# Mutating a minibinder against an AbiEii toxin

The target is the nucleotidyl transferase AbiEii toxin of a type IV toxin-antitoxin system from Verrucomicrobiota.

Target sequence: MEGETREELTRPPDDRDVAALARELNRLGARYVVIGGVAINRLGFVRATDDLDLLIARDLVNQRLVRKALEILPDKAVRELDEREDLAAWVVVRINDEITVDLMTEATGIGYDEAERYIEWQEVQGVRVPFANAELMLRFKQGWRDKDAMDRKYLEERRNSPPKEP

Starting binder sequence: PSENARRMLAEARRRLGPDVRAFRAESAGRLYYLFVDPDGEEALFRADAPPEPIPVNRKGVFLIPPDPELN

Co-folded model of the target and the binder:
Amino acid sequence: MEGETREELTRPPDDRDVAALARELNRLGARYVVIGGVAINRLGFVRATDDLDLLIARDLVNQRLVRKALEILPDKAVRELDEREDLAAWVVVRINDEITVDLMTEATGIGYDEAERYIEWQEVQGVRVPFANAELMLRFKQGWRDKDAMDRKYLEERRNSPPKEP
Amino acid sequence: PSENARRMLAEARRRLGPDVRAFRAESAGRLYYLFVDPDGEEALFRADAPPEPIPVNRKGVFLIPPDPELN
Repeated sequence: MEGETREELTRPPDDRDVAALARELNRLGARYVVIGGVAINRLGFVRATDDLDLLIARDLVNQRLVRKALEILPDKAVRELDEREDLAAWVVVRINDEITVDLMTEATGIGYDEAERYIEWQEVQGVRVPFANAELMLRFKQGWRDKDAMDRKYLEERRNSPPKEP
Repeated sequence: PSENARRMLAEARRRLGPDVRAFRAESAGRLYYLFVDPDGEEALFRADAPPEPIPVNRKGVFLIPPDPELN
């Protein structure tokens, strides 16, 4: 298992990966925010994370900059995307290279233009990196829970309603 | 959903709990099903294979549409 699957599988990202990708994203002038587990770890809530999540501005110019930055990754997995693919058409575009990078143009209804004001810039190995602050991360988590609560309420109402009999 | 998709949903619920969200995923012309629990834990299935999860971190590009087919 281990020997064969290592070439086919990603590894967890670390600070070197975050810094390297952010350096290239910043050099190209891409607009993005690091969210998800990596952002949570920077807020002091240590937990394992399996990917690097980026909320990116949806315009096609920015998408091209992000796609070009991802070419620094060893497997060049981003090249599997059709050149005319619009990343905003998908909920998530997952790039499984040496590490996993998840790209999205919105999360729980929040796009980059709204998320931008919640950026907390931090330094990672000499690179300034735009992280989602605690307020934004809480909004992402609340959005997921709100949907689940509504789903549960609907199911409870249906279970409590007697079936209609002919 | 197909009988195999229902089996995959059942397997995902056994592994991740009852509150999973289901997504279609596409990679290199193949269809996959991805299940995600509220904590972000995932189970990935190749739609044309038996309902056994495969590694979520297989290299390549996965495209997840806004189709909540199994939600």

All structures and binding effects described here were predicted by computation, and none was measured.

## 1. Binder positions 21 and 59

The calculation was indifferent to p.Arg21Trp + p.Lys59Tyr, so the starting design stayed. Binder Arg21 had rested against target Trp144, near the like charge of Lys147, whereas tryptophan hydrogen-bonded to target Asp148. Tyr59 gave up the lysine's salt bridge to target Asp75, instead bonding to that residue's backbone and touching Arg6 and Ala77. Gains and losses may have cancelled.

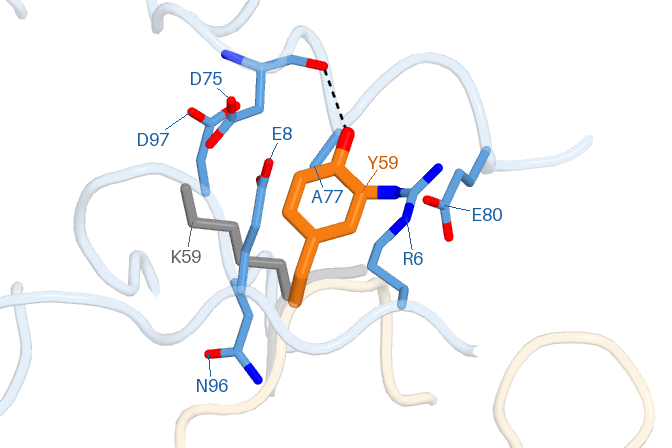
The p.Lys59Tyr site near target Arg6, Glu8, Asp75 and Ala77, with the old side chain gray, the new one orange and target residues blue. Here and below, any dashes link polar atoms that lie close in one sampled model; only those that persist from model to model count as bonds in the text.

## 2. Binder position 9

On its own, p.Leu9Lys was neither favored nor disfavored, and it was not kept. This position in the binder's first helix made no lasting contact with the target as either leucine or lysine, which may be why a new charge mattered so little.

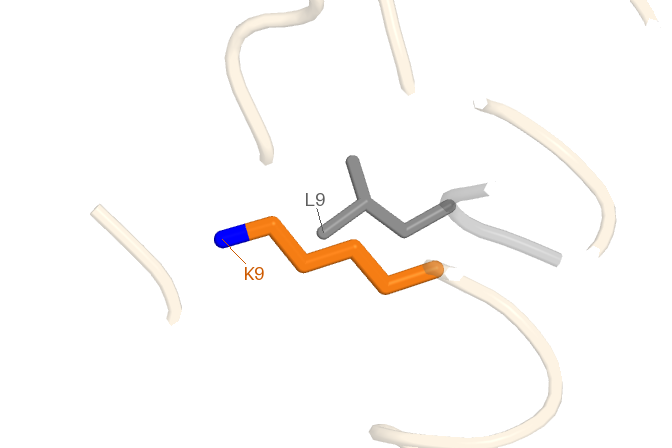
The p.Leu9Lys site, with no target residue near enough to draw.

## 3. Binder position 8

The mutation p.Met8Leu left the prediction essentially unchanged and was set aside. It exchanged one hydrophobic side chain for another in the same helix, away from the target. Elsewhere, binder Asn57 lost a hydrogen bond to target Thr10, at no evident cost.

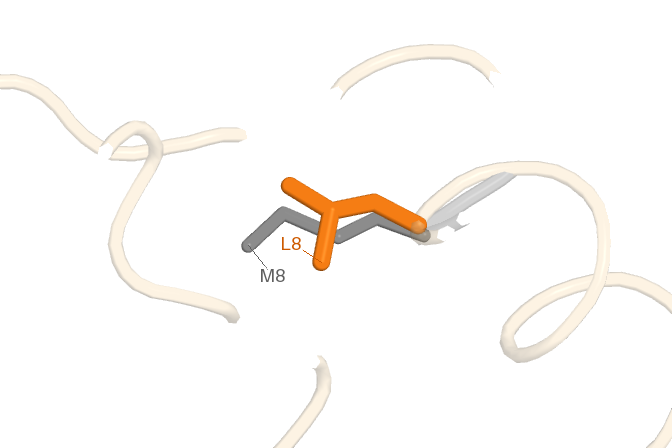
The p.Met8Leu site, with the old binder laid onto the new pose and no target residue close enough to show.

## 4. Binder position 62

The calculation disfavored p.Phe62His, and it was dropped. Phe62 lay in the binder's fourth strand, where its backbone hydrogen-bonded to that of target Arg94. Histidine kept this bond, so the contacts did not explain the setback. A smaller, more polar ring might support the binder's own structure less well.

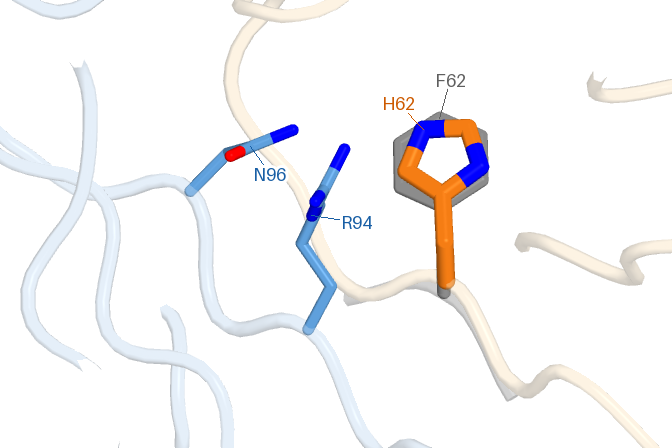
The p.Phe62His site beside target Arg94 and Asn96.

## 5. Binder positions 61 and 62

Together, p.Val61Ile + p.Phe62Lys were disfavored and not carried forward. Binder Val61 had nestled against target Glu80, Leu81 and Ile95, with a backbone hydrogen bond to Glu80. The larger isoleucine reached Ala77 but lost Glu80, while Lys62 preserved the backbone pairing with target Arg94. Crowding at 61, loss of the ring at 62, or both could have been responsible.

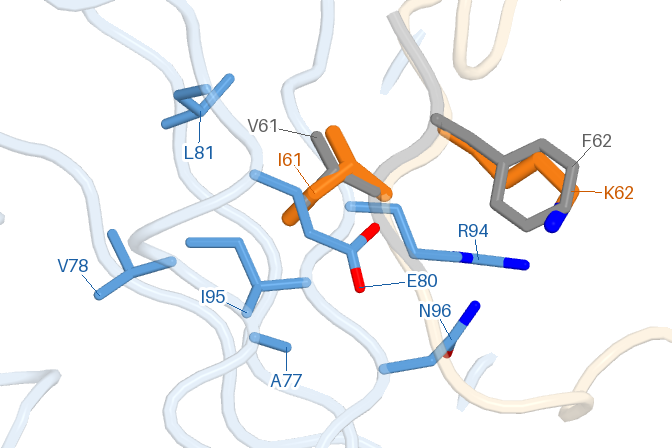
The p.Val61Ile + p.Phe62Lys sites with target Ala77, Glu80, Leu81, Arg94 and Ile95.

## 6. Binder positions 55 and 58

The variant p.Pro55Gly + p.Arg58Phe was disfavored by the calculation and discarded. In the loop preceding the binder's fourth strand, Pro55 had leaned on target Leu9, a contact glycine did not make. Phe58 retained the arginine's backbone hydrogen bond to target Asn96. Glycine may also have loosened the loop, although the two mutations were not tested separately.

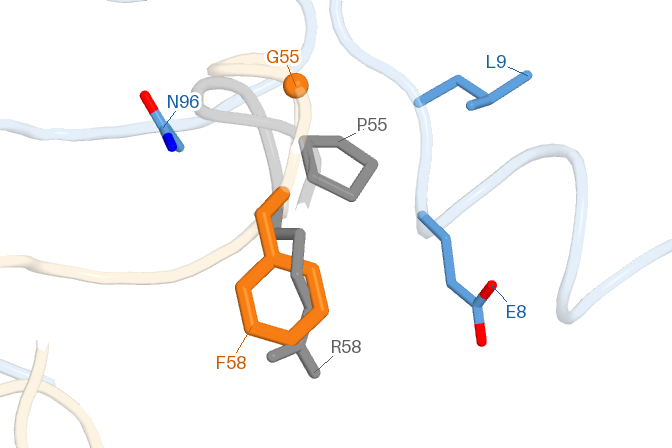
The p.Pro55Gly + p.Arg58Phe sites near target Glu8, Leu9 and Asn96.

## 7. Binder positions 59 and 63

With p.Lys59Arg + p.Leu63Tyr, the design was disfavored, and neither mutation was retained. Binder Arg59 kept the salt bridge to target Asp75 and added one to Glu8, though it lost Glu7. Binder Leu63 had touched target Trp90 and Val93, and tyrosine extended this to Leu81 and Glu85. The richer set of contacts offered no clear reason for the result.

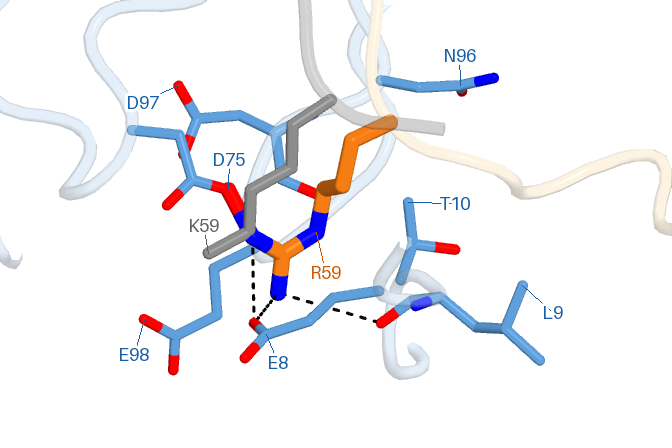
The p.Lys59Arg site among target Glu8, Leu9, Asp75 and Asp97.

## 8. Binder positions 42 and 63

The calculation strongly disfavored p.Glu42Lys + p.Leu63Ile, and the pair was rejected. It could not place this binder reliably, so no new contacts could be read. Glu42, in the binder's third strand, had formed a salt bridge with target Arg94, which lysine would be expected to repel. That is a plausible cause, but isoleucine's different branching at 63 may also have contributed.

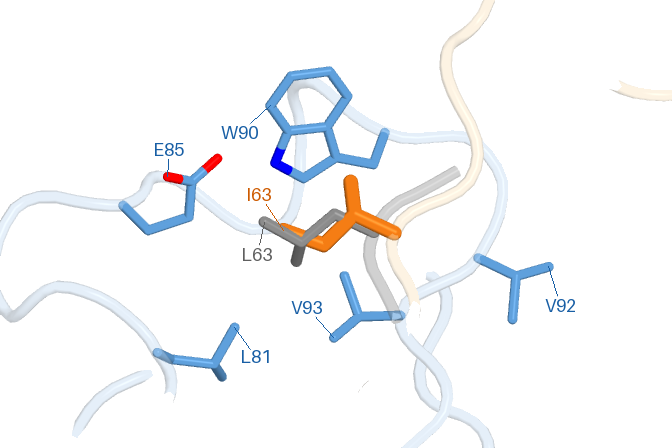
The p.Leu63Ile site with target Leu81, Glu85, Trp90 and Val93.

## 9. Binder position 63

The single mutation p.Leu63Trp came out about level with the starting design, which remained in place. Tryptophan kept the leucine's contacts with target Trp90 and Val93 and spread to Leu81, Glu85 and Leu87. This largely hydrophobic patch seemed to have room for a big ring without rewarding it.

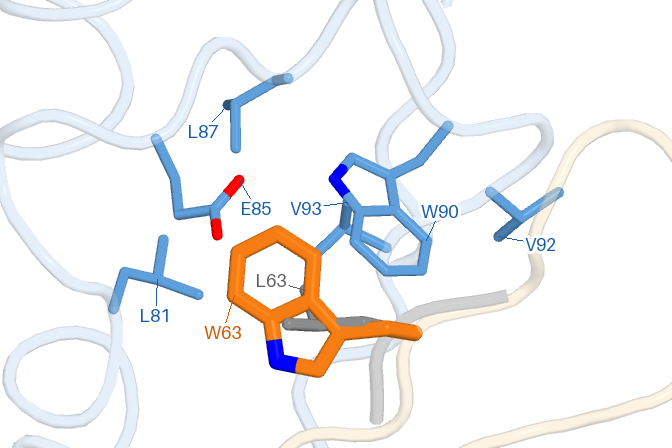
The p.Leu63Trp site against target Leu81, Glu85, Leu87, Trp90 and Val93.

## 10. Binder position 62

The mutation p.Phe62Glu was heavily disfavored and was not kept. Glutamate maintained the backbone pairing with target Arg94, lay against that residue and hydrogen-bonded to Asn96. Elsewhere, binder Glu26 left target Trp90, and binder Val56 lost its bond to Asn96. Trading a hydrophobic ring for a charge may have unsettled the binder more than the local gains could repay.

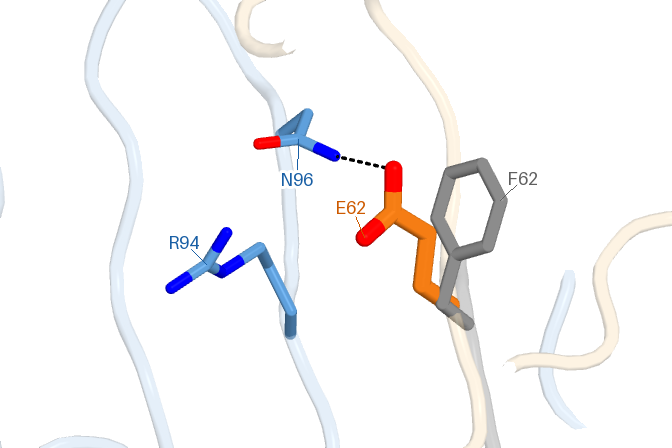
The p.Phe62Glu site next to target Arg94 and Asn96.

## 11. Binder positions 57 and 63

The pair p.Asn57Thr + p.Leu63Trp was disfavored by the calculation and left behind. Binder Asn57 had touched target Leu9 and held Thr10 through backbone and side-chain hydrogen bonds, whereas threonine only met Glu7. The binder moved, and its Val56 and Arg58 exchanged bonds to target Asn96 for bonds to Thr10 and Glu8. Trp63 made the same contacts as when it had been neutral alone, so losing Asn57 was the likelier cause.

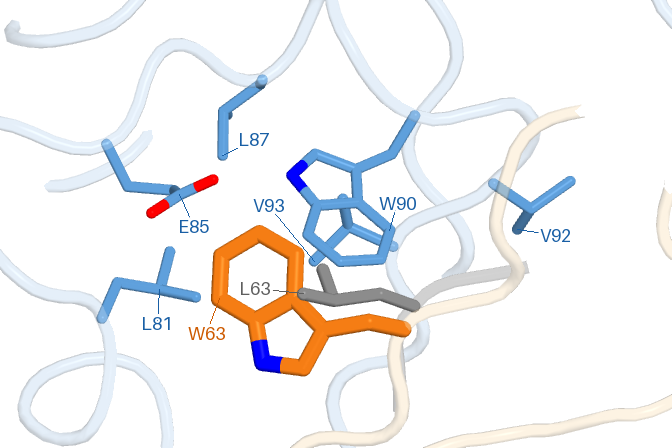
The p.Leu63Trp site in this double mutant, with target Leu81, Glu85, Leu87, Trp90 and Val93.

## 12. Binder positions 3 and 8

The calculation favored p.Glu3Ala + p.Met8Leu, which became the best design so far. Neither helix position made a persistent target contact before or after. Elsewhere, binder Lys59 gained contact with target Asn96, binder Arg21 was no longer near target Lys147, and binder Asn57 lost a bond to target Thr10. Since Leu8 alone had been neutral, Ala3 or the combination probably mattered. Alanine may have steadied the helix, but the contacts gave no direct explanation.

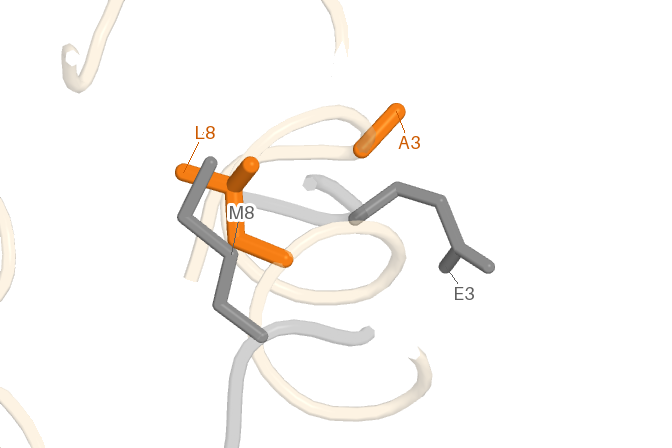
The p.Glu3Ala + p.Met8Leu sites, with no target residue within drawing range.

## 13. Binder position 62

Against this new background, p.Phe62Leu was disfavored, so phenylalanine stayed. The backbone bond to target Arg94 survived, while binder Asn57 lost a bond to the backbone of target Thr10. Because leucine is also nonpolar, the result suggested that the ring's size or shape counted as well as its hydrophobicity.

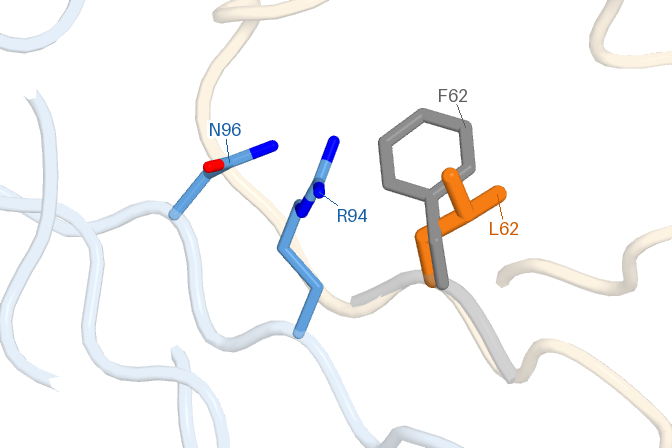
The p.Phe62Leu site alongside target Arg94 and Asn96.

## 14. Binder positions 21 and 61

The variant p.Arg21Trp + p.Val61Ala was favored by the calculation and took over as the best design so far. Binder Arg21 had by then no stable partner, whereas tryptophan reached target Leu155. Ala61 kept the backbone bond to target Glu80 and the contact with Leu81 but let go of Ile95. The binder repositioned, its Leu63 gaining target Leu81 and Glu85 and its Asn57 regaining a bond to target Thr10. This variant could not apportion the credit between the mutations.

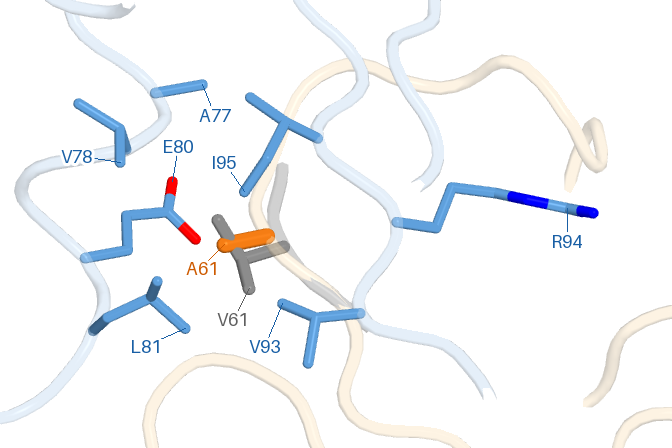
The p.Val61Ala site near target Glu80, Leu81, Val93 and Ile95.

## 15. Binder position 21

The reversion p.Trp21Arg was strongly disfavored, and tryptophan was retained. Arginine lost the contact with target Leu155 and found no replacement, and the binder changed position. This isolated Trp21 as important in the presence of Ala61, perhaps because a large, uncharged ring settles more readily against this surface. It also suggested that Ala61 was no advantage by itself.

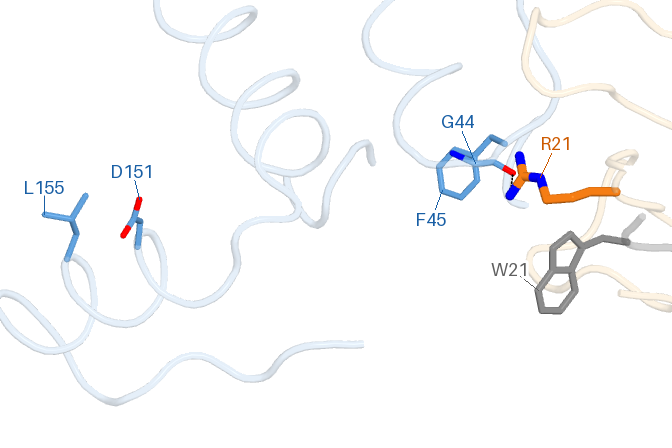
The p.Trp21Arg site with target Gly44, Phe45, Asp151 and Leu155.

## 16. Binder positions 59 and 67

The calculation disfavored p.Lys59Tyr + p.Asp67Glu, so both were dropped. Binder Lys59 had paired with the backbone of target Glu8, touched Leu9, Asn96 and Asp97, and formed its salt bridge with Asp75. Tyrosine merely lay against Asp75, and binder position 67 stayed off the target. The losses at 59 were the likelier cause. In variant 1, which was neutral, tyrosine had kept the Glu8 bond and made new contacts.

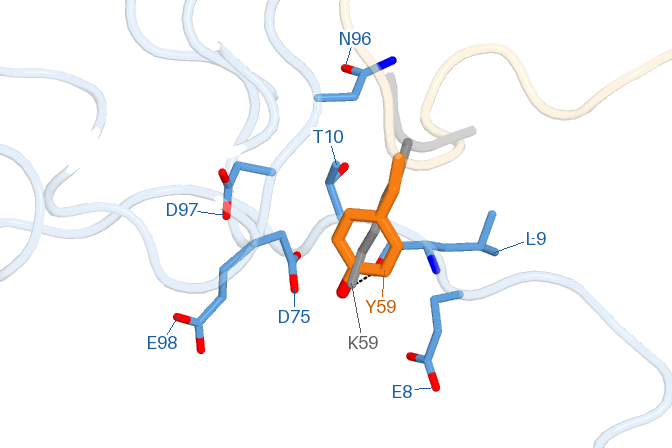
The p.Lys59Tyr site among target Glu8, Leu9, Asp75, Asn96 and Asp97.

## 17. Binder positions 28 and 56

The combination p.Ala28Gly + p.Val56Lys was disfavored by a wide margin and discarded. Binder position 28 only grazed target Glu80 in either form, and Lys56 kept the valine's backbone bond to target Asn96. The binder sat differently, but these contacts did not reveal why. Either mutation might have altered the shape of its loop.

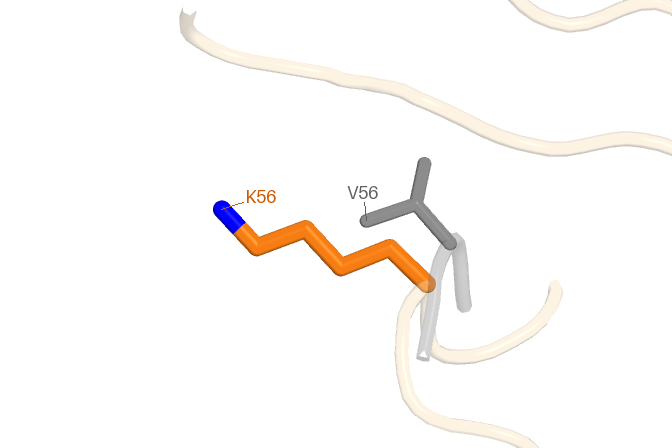
The p.Val56Lys site, with no target residue close enough to appear.

## 18. Binder positions 62 and 71

The variant p.Phe62Ile + p.Asn71Asp was disfavored and not adopted. Binder Ile62 preserved the backbone pairing with target Arg94, and the binder's terminal residue went from brushing target Leu155 to brushing Arg158. The result fitted the other replacements of Phe62, though a cost from Asp71 could not be excluded.

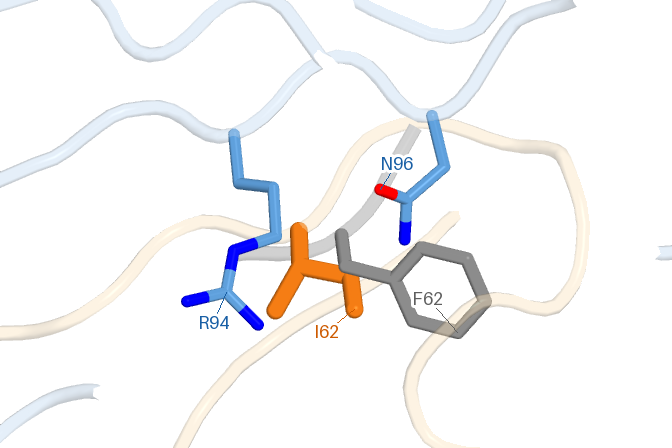
The p.Phe62Ile site by target Arg94 and Asn96.

## 19. Binder position 65

The calculation favored p.Pro65Met, and it was carried forward. Both residues lay against target Trp90, but the binder shifted and its Trp21 left target Leu155. Methionine's flexible side chain may fit the indole ring better, or the fourth strand may have benefited from losing proline's backbone constraint. The contacts did not distinguish these possibilities.

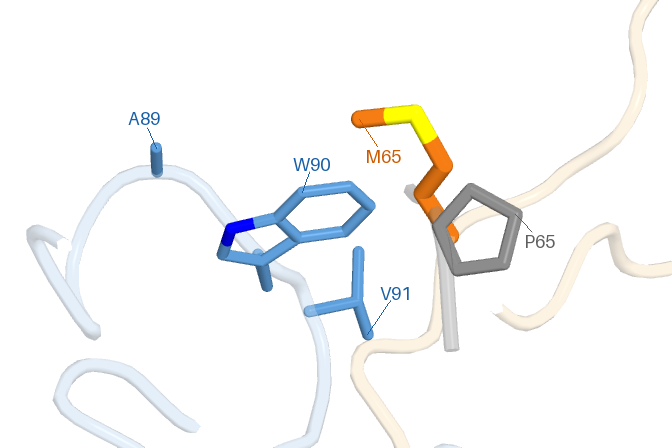
The p.Pro65Met site beside target Ala89, Trp90 and Val91.

## The resulting design

The best design overall carried p.Glu3Ala + p.Met8Leu + p.Arg21Trp + p.Val61Ala + p.Pro65Met. The calculation strongly favored it over the start and modelled its interface with confidence.

Final binder sequence: PSANARRLLAEARRRLGPDVWAFRAESAGRLYYLFVDPDGEEALFRADAPPEPIPVNRKGAFLIMPDPELN

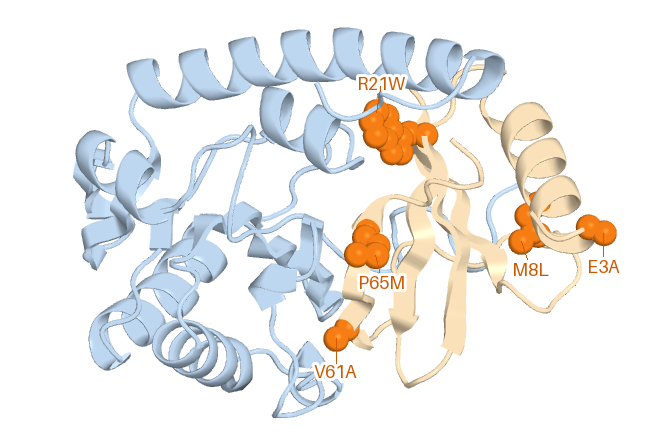
The whole final complex, with the target pale blue, the binder pale orange and side chains that differ from the start as orange spheres.

## What this target wants from a binder

The predictions favor a binder strand that pairs with the target's own, with binder Gly60, Phe62 and Ile64 bonding to the backbones of target Asn96, Arg94, Val92 and Val91. Hydrophobic side chains line this pairing: binder Ala61 meets target Leu81, Leu63 meets Leu81, Trp90 and Val93, Ile64 meets Phe45 and Val92, Met65 meets Trp90, and Pro66 meets Val91. Extra bulk at 63 brought no predicted gain. Phenylalanine is preferred at 62, since every variant replacing it was disfavored even though the backbone bond survived.

In the preceding loop, the predictions favor keeping binder Pro55 against target Leu9, Asn57 bonded to Thr10 and Lys59 paired with Asp75. Acidic side chains at binder positions 41 and 42 complement target Arg47 and Arg94 in the final model. The evidence for these choices is less direct, because position 41 was never varied and the others changed only in pairs.

Tryptophan is favored at binder position 21, at least alongside Ala61. Its partner varied and was target Lys147 in the final model, where nearby binder Phe23 touched target Phe45. Ala3 with Leu8 is also favored, despite lying off the interface.

The predictions argue most clearly against glutamate at 62 and, with Ala61 present, arginine at 21. They also caution against a positive charge at 42, against glycine in place of Pro55 or Ala28, and against assuming that more contacts mean stronger predicted binding.